# Editing a nanobody against a GspE N-terminal domain protein

A glutamate on a loop of the target meets two arginines of the starting nanobody at once. Next to it lies an aspartate, and nearby are a strand with backbone available for hydrogen bonding and a patch of hydrophobic side chains. The target is a type II secretion system GspE N-terminal domain-containing protein from Myxococcia.

Target sequence: MNEKKHAFLIDELKSRLALIPSIDIQRVTRTSTQNIIPPDNIVEMLQNVAFDFSVFKRMPKEFIRTHKTLPIRFDRDEDCVSVLLPHHMALGDPILVELHKIMQCTSLSFYFTHEKVLDAVLDVFLKPKKKQSA

Starting nanobody: QVQLQESGGGLVQAGGSLRLSCAASRSSGIIVATNWYRQPPGMQRELVATIYISGRTEYADSVKGRFTISRDRARNTVYLQMNSLKPEDTGVYYCNARTRLIVGILRFDYWGQGTQVTVSS

This is the structural model for those sequences.
Amino acid sequence: MNEKKHAFLIDELKSRLALIPSIDIQRVTRTSTQNIIPPDNIVEMLQNVAFDFSVFKRMPKEFIRTHKTLPIRFDRDEDCVSVLLPHHMALGDPILVELHKIMQCTSLSFYFTHEKVLDAVLDVFLKPKKKQSA
Amino acid sequence: QVQLQESGGGLVQAGGSLRLSCAASRSSGIIVATNWYRQPPGMQRELVATIYISGRTEYADSVKGRFTISRDRARNTVYLQMNSLKPEDTGVYYCNARTRLIVGILRFDYWGQGTQVTVSS
């Protein structure tokens, strides 16, 4: 993804997040607050992460849309993919084992965000291209 | 849990060589990086060398070209080959293992008990 397109998508994300109420969103009780990324921080995180397009391309877009399991960073030294998940997802969910197989990395590391925030991120970064037929 | 056993320390004259070993037991996690730290007398512990699961290595400037970190996967052991030793290399050398679960949020660091290296002039 080139820098101009990334900046455009970040601006679109900001617009969508401004429409989400700042009221309390339910948190996963077993998840530490360090692993929950609030709306104000998600834009900063995505701006400051060198969004590794190769990580994004290794994962089928339909899998990501269906299961809301968005890779956001690859640590080449530790061979670890960081994944953004909805706050209600259980850490033992079998889909995470399948994601690990797809990513072909040593380890997955999880970050959680409010489901509305993650939906906005997915809508901006994983929009389907317009199709000519249905 | 990971248990780390260091060995190979001792007394050596300046210009000499030592090879430190850090043997790891199996754990529930995967070792993604192994570090050597040292603590000179009266000083803070400092990072000396790192080997990542990727195979990439890093060194403190003070040891570049003299020290080499390596890994024997079959023996679950990481080595620190120390050549051209200087008196300022004297200290307690600690092995540190960073581990991660294959799938999860937990990352743990484990430490050995340390091995003394003394370089005499």

Every structure and outcome here is computed, and none has been confirmed by experiment. Residues are numbered sequentially along each chain, with no antibody numbering scheme.

The glutamate is target E78, and its partners are binder R98 and R100 in CDR3, the third binding loop. CDR2 gathers around target D77, while CDR1 touches target E78 and T106. Binder residues 101 to 105 follow the target strand and reach the hydrophobic patch. Each mutant is compared with the parent sequence, meaning the best design so far.

## 1. I30H and L101Q

If the binder undergoes I30H and L101Q, its complex with the target is predicted to form about as readily. In CDR1, I30 rests against target T106, whereas histidine finds no steady partner. In CDR3, L101 hydrogen-bonds through its backbone to target S107, while glutamine only grazes S107 and L108. Binder G104 also loses its backbone bond to target L108. The contacts do not explain why these losses cost so little. The parent sequence is unchanged.

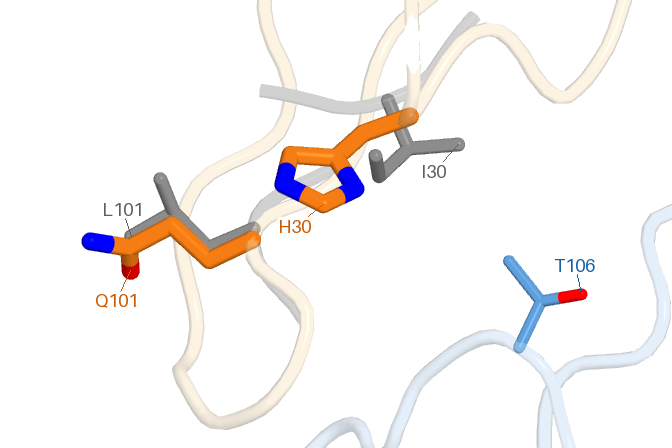
Edits L101Q and I30H with target T106, showing old side chains in gray, new ones in orange and target residues in blue. Only one of the repeated predictions is pictured each time, with dashes for its possible hydrogen bonds; the text counts only contacts that most of the models share.

## 2. I102K and L106E

The I102K and L106E mutant's modelled engagement with the target intensifies. Like isoleucine, lysine at CDR3 position 102 lies against target H100 and shares a backbone hydrogen bond with target L108. Binder position 106 has no steady contact before or after. The contacts therefore leave the gain unexplained, and neither edit can be credited alone. Both enter the parent sequence.

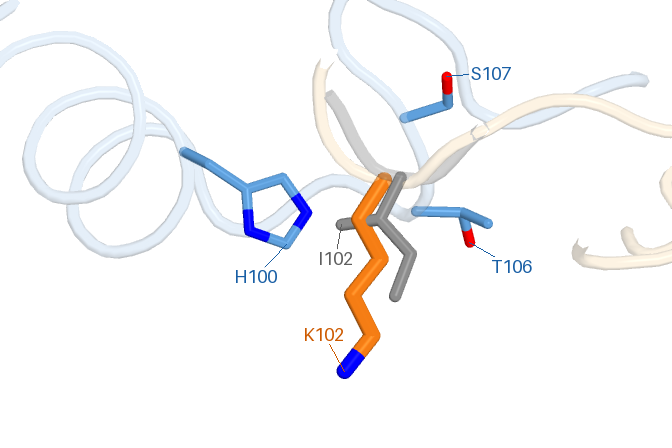
Edit I102K with target H100, T106 and S107.

## 3. V103L

A note on V103L: it improves predicted affinity for the target. This CDR3 valine touches target L96, H100 and F110. Leucine keeps all of these and adds target V97 and L108, while neighbouring binder G104 gains a backbone hydrogen bond to target F110. One carbon longer and still nonpolar, leucine probably fills the space between the target's helix and strand more completely. The edit is carried forward.

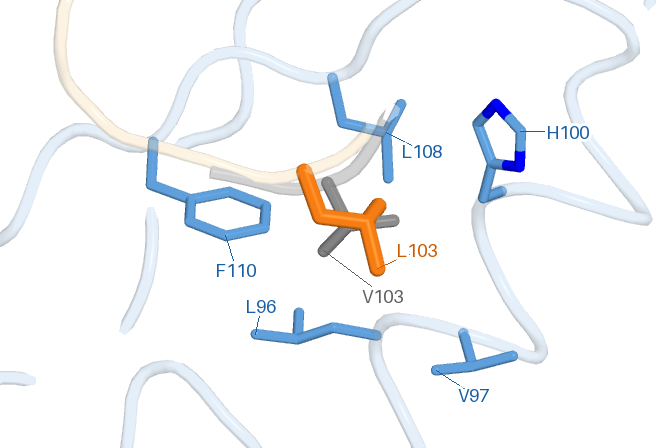
Edit V103L among target L96, V97, H100, L108 and F110.

## 4. L103Y and G104I

If the binder takes on L103Y and G104I, the complex is expected to form far less readily. Tyrosine hydrogen-bonds to target H100 and still touches L108 and F110, but loses L96 and V97. Glycine's backbone bonds to target L108 and F110 disappear, with isoleucine merely brushing L108. Binder I105 trades target L91 for Y111, and binder I53 picks up target T106.

Extra bulk may keep CDR3 from lying close to the strand, though either edit could be responsible. Notice that a new hydrogen bond need not mean a better interface. Neither edit is kept.

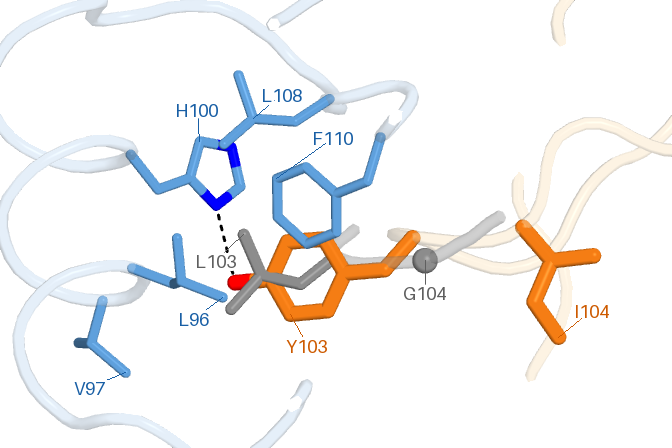
Edits L103Y and G104I with target L96, V97, H100, L108 and F110.

## 5. Y52F, I53P, R56I and L103G

With Y52F, I53P, R56I and L103G, predicted engagement fades sharply, and the binder cannot be placed with confidence. In the parent's CDR2, Y52 touches target D77, I53 touches target E78, and R56 forms a salt bridge with D77. Isoleucine cannot make that bridge, proline restricts the backbone, and glycine at 103 offers the hydrophobic patch no side chain. Any of these could contribute, and the parent sequence stands.

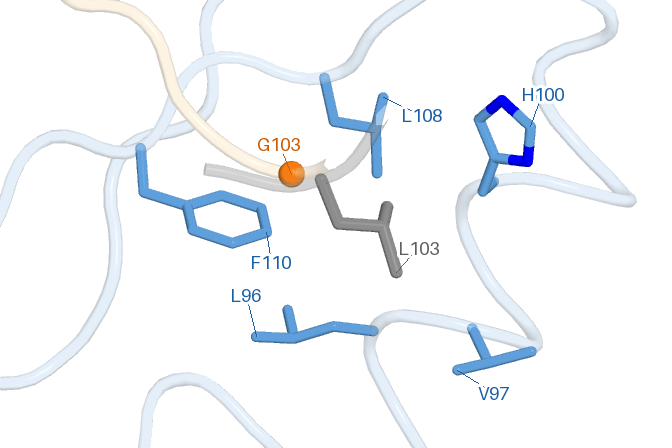
Edit L103G overlaid on the parent's pose, with target L96, V97, H100, L108 and F110.

## 6. V32F, Y52D, R56M and L103P

Taken together, V32F, Y52D, R56M and L103P greatly weaken predicted affinity, leaving no reliable pose. Phenylalanine enlarges a CDR1 residue that sits against target E78. Near target D77, aspartate adds a like charge while methionine removes an opposite one. Proline may also distort CDR3 where leucine meets the hydrophobic patch. These possible causes cannot be separated, and all the edits are dropped.

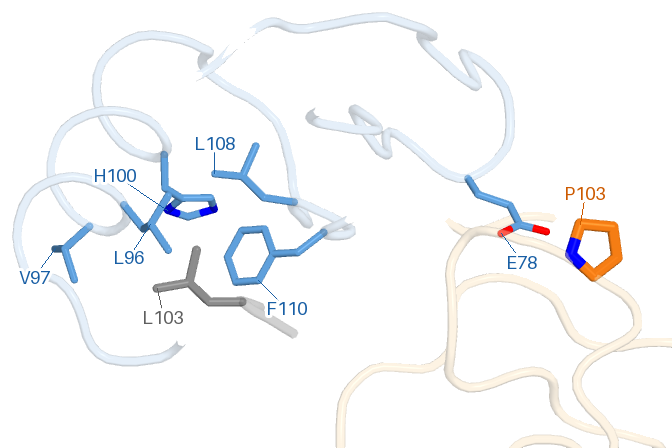
Edit L103P overlaid on the parent's pose, with target E78, L96, V97, H100, L108 and F110.

## 7. G29L, Y52W, I53R and R107E

If the binder undergoes G29L, Y52W, I53R and R107E, the complex is predicted to form more readily. Tryptophan at 52 covers target D77 and E78, where tyrosine reaches only D77. Arginine at 53 keeps the contact with target E78, adds a backbone hydrogen bond with D77, and both touches and hydrogen-bonds to T106. One hydrogen bond from binder S54 moves from the backbone of target D77 to its side chain, and binder R100 gains one to target S109.

A broader ring and a positive side chain plausibly suit this acidic loop, but no edit is tested alone. Binder position 29 still has no steady contact, and binder E107 brings a negative charge near target E78, which looks unfavorable. All four edits join the parent sequence.

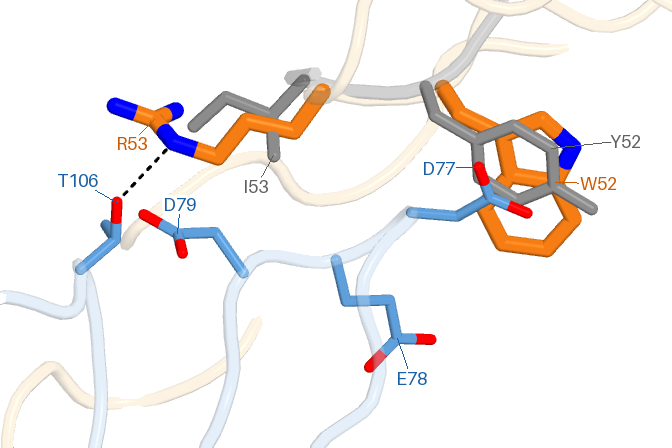
Edits I53R and Y52W with target D77, E78, D79 and T106.

## 8. I30L and V32P

The I30L and V32P mutant's computed engagement falls steeply, and its placement becomes uncertain. In the parent's CDR1, I30 leans on target T106 and V32 on target E78. Leucine changes the branching, while proline removes a backbone NH and may reshape the loop. Proline is the more drastic substitution, but its share of the loss is unknown. Both edits are discarded.

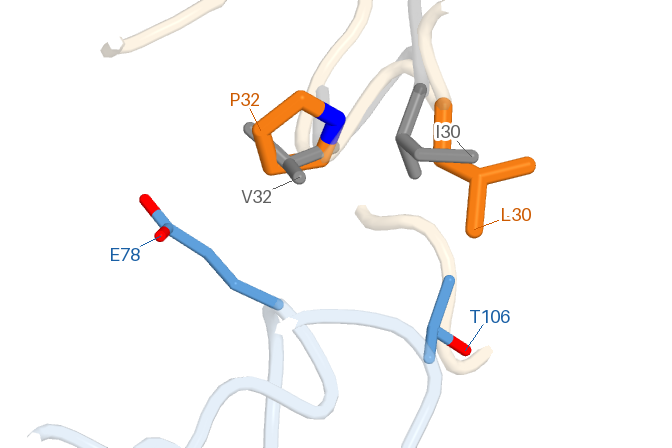
Edits I30L and V32P overlaid on the parent's pose, with target E78 and T106.

## 9. R56N

A note on R56N: it severely weakens predicted affinity, and no dependable pose emerges. Binder R56 lies against target D77 and forms a salt bridge with it. Asparagine is shorter and lacks arginine's flat, charged guanidinium group, so it probably cannot hold the carboxylate in the same way. Because this edit comes alone, the loss can be assigned to it. The parent sequence keeps R56.

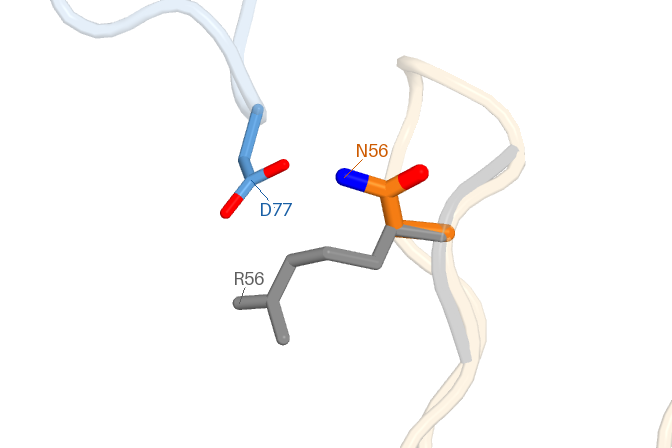
Edit R56N overlaid on the parent's pose, with target D77.

## 10. I30Q, R53N, R98K and G104L

If the binder receives I30Q, R53N, R98K and G104L, the complex is expected to form far less readily. With no trustworthy pose, we can reason only from the parent. There, I30 and R53 touch target T106, R98 pairs with target E78, and G104 bonds to the target strand. The first three edits may loosen the hold on the target's loops, and leucine may crowd the strand. None is retained.

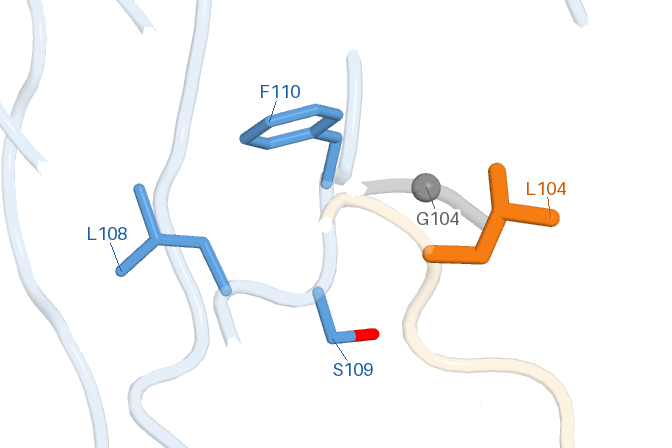
Edit G104L overlaid on the parent's pose, with target L108, S109 and F110.

## 11. S54T, R56G, R98L and L101V

With S54T, R56G, R98L and L101V, modelled engagement fades drastically, and the binder has no convincing position. Glycine and leucine remove the arginines that bridge to target D77 and E78, a plausible source of the loss. Threonine adds a methyl group where S54 hydrogen-bonds to target D77, and valine replaces a leucine that only skims target S107 and L108. The parent sequence stays.

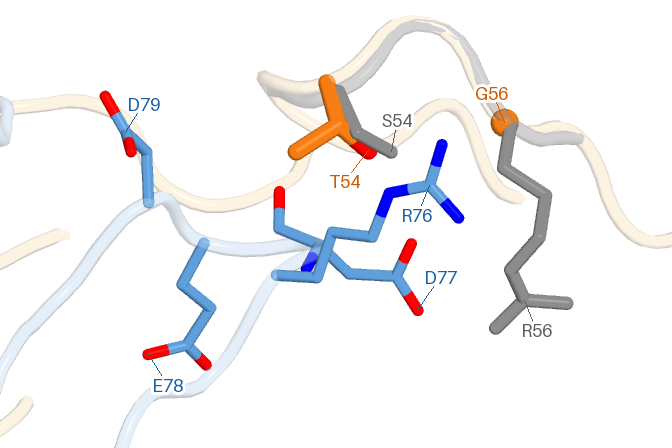
Edits S54T and R56G overlaid on the parent's pose, with target R76, D77, E78 and D79.

## 12. R100F, K102F, L103R and G104Q

As a set, R100F, K102F, L103R and G104Q greatly lower expected affinity and leave the pose unresolved. Phenylalanine cannot reproduce binder R100's salt bridge to target E78, and a second ring replaces the lysine beside target H100. Arginine at 103 would bring charge into the hydrophobic patch, while glutamine adds a side chain where glycine meets the strand. Each may hurt, and none is carried forward.

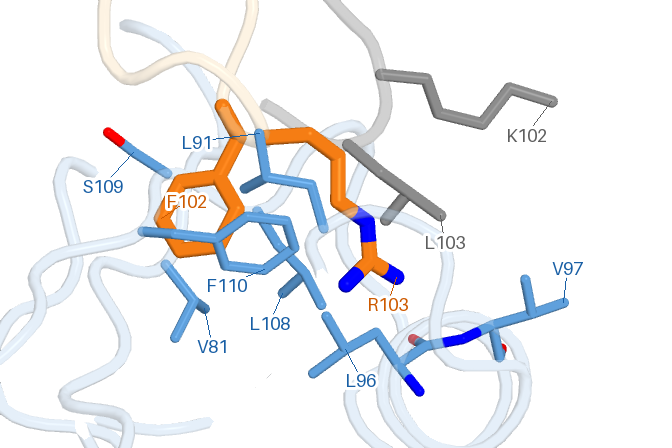
Edits K102F and L103R overlaid on the parent's pose, with target V81, L91, L96, V97, L108, S109 and F110.

## 13. R56K and R98K

If the binder undergoes R56K and R98K, the complex is predicted to form much less readily. The arginines form salt bridges with target D77 and E78 respectively, but in the mutant the binder shifts and neither lysine keeps a steady contact. Since charge is preserved, arginine's reach or hydrogen-bonding geometry seems to matter at one or both positions. Both arginines remain in the parent sequence.

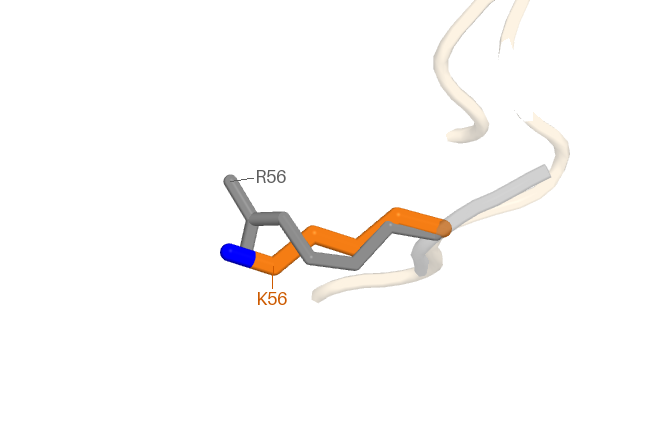
Edit R56K, with the parent laid onto the mutant's pose and no target residue near enough to draw.

## 14. K102F and L103T

The K102F and L103T mutant's predicted engagement drops sharply, with no reliable placement. In the parent, K102 touches target H100 and bonds to the backbone of L108, while L103 nestles among target V97, H100, L108 and F110. Smaller, polar threonine probably fills that patch poorly, although the phenylalanine may also contribute. Neither edit is kept.

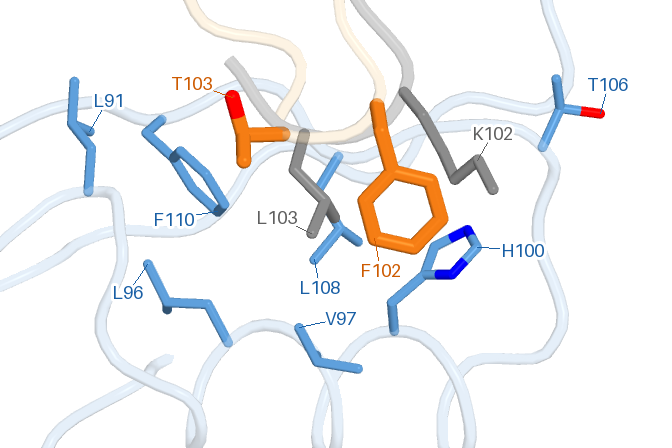
Edits L103T and K102F with target L91, L96, V97, H100, T106, L108 and F110.

## 15. S54T, R56K, R100N and G104F

A note on S54T, R56K, R100N and G104F: together they greatly weaken computed affinity, and the pose is uncertain. The edits alter two binder residues that hold target D77, remove a salt bridge to target E78, and put a ring where glycine bonds to target L108 and F110. Both the acidic loop and the strand could be affected, so no single cause stands out. The parent sequence is unchanged.

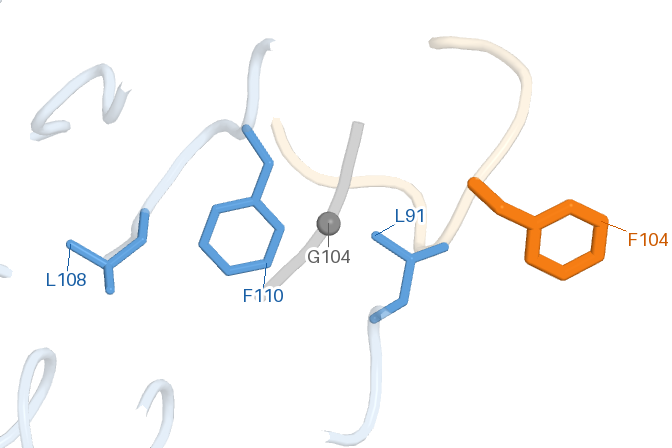
Edit G104F overlaid on the parent's pose, with target L91, L108 and F110.

## 16. R53N and G104M

If the binder acquires R53N and G104M, the complex is expected to form far less readily, and it has no well-supported structure. Asparagine may be too short to span target E78 and T106 as arginine does. Methionine may obstruct the backbone pairing with target L108 and F110. That would fit the other replacements of binder G104, though each comes with other edits. Both edits are set aside.

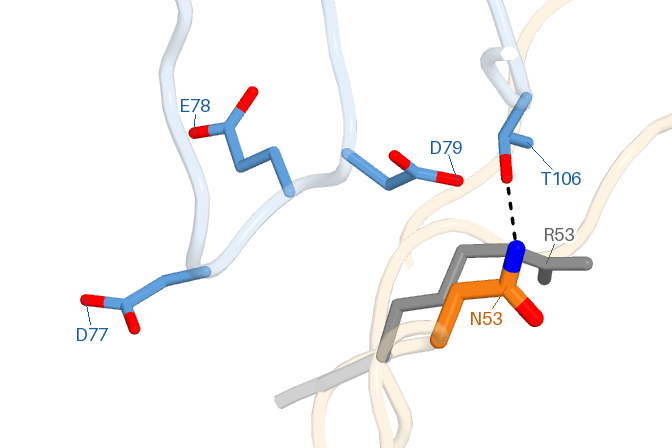
Edit R53N with target D77, E78, D79 and T106.

## 17. R56K

The R56K mutant's modelled engagement fades severely, and the binder cannot be reliably positioned. This isolates one edit from mutant 13. Lysine keeps the positive charge, yet does not substitute for the arginine against target D77. The likely difference is that guanidinium reaches farther and can offer a carboxylate paired hydrogen bonds. The parent sequence retains arginine.

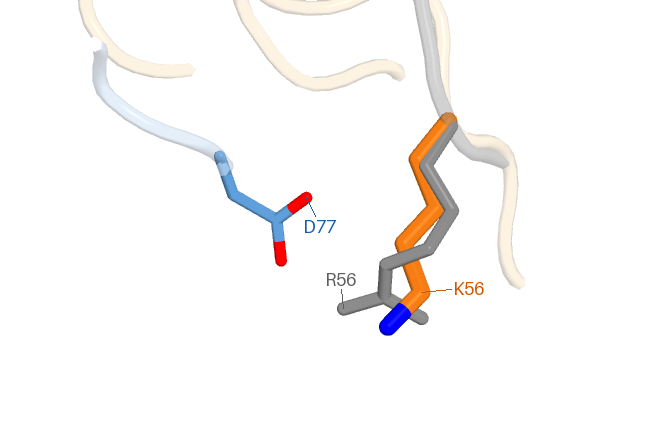
Edit R56K overlaid on the parent's pose, with target D77.

## 18. I30V, R53S, L103A and I105F

In combination, I30V, R53S, L103A and I105F greatly reduce predicted affinity and yield no credible pose. The first three shorten side chains that touch target T106, E78 or the hydrophobic patch. The fourth enlarges the CDR3 residue resting on target L91 and F112. Gaps in some places and crowding in another could explain the result. These edits are not kept.

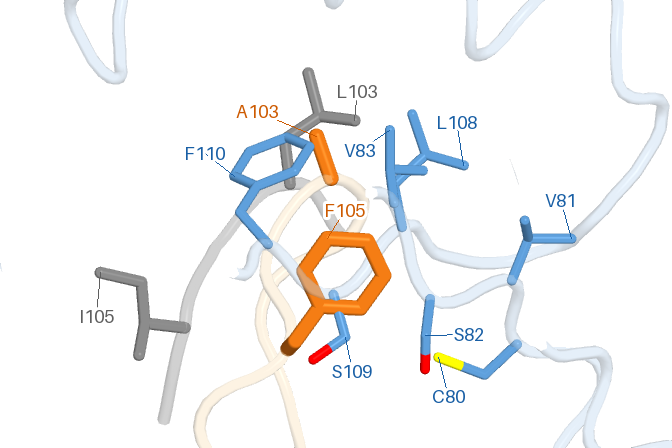
Edits I105F and L103A overlaid on the parent's pose, with target C80, V81, S82, V83, L108, S109 and F110.

## The final design and what the target favors

The best design is mutant 7, which carries G29L, Y52W, I53R, I102K, V103L, L106E and R107E relative to the start. Its interface is modelled with confidence, and it is predicted to bind far better than the starting nanobody.

Final sequence: QVQLQESGGGLVQAGGSLRLSCAASRSSLIIVATNWYRQPPGMQRELVATIWRSGRTEYADSVKGRFTISRDRARNTVYLQMNSLKPEDTGVYYCNARTRLKLGIEEFDYWGQGTQVTVSS

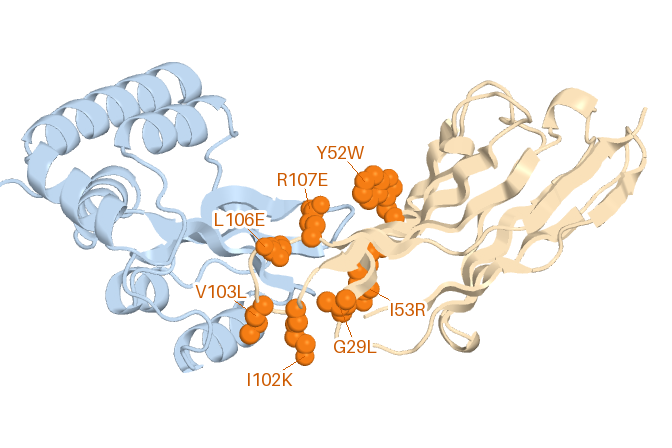
The whole final complex, with the target pale blue, the binder pale orange and side chains that differ from the start as orange spheres.

At target D77 and E78, the predictions favor arginines at binder positions 56, 98 and 100. The evidence is firmest at 56, where even lysine alone causes a large loss, whereas 98 and 100 change only alongside other positions. Binder W52, R53 and S54 add packing and hydrogen bonds around this loop, with the first two supported as part of a group of edits. Aliphatic I30 and V32 rest on target T106 and E78.

Along the target strand and hydrophobic patch, the predictions favor backbone pairing through binder K102 and G104, with aliphatic side chains at 103 and 105. Leucine at 103 is the one improvement traced to a single edit. They argue against replacing R56 and, less directly because the edits are combined, against bulk at 104, proline in these loops, and a small, polar, charged or aromatic residue at 103.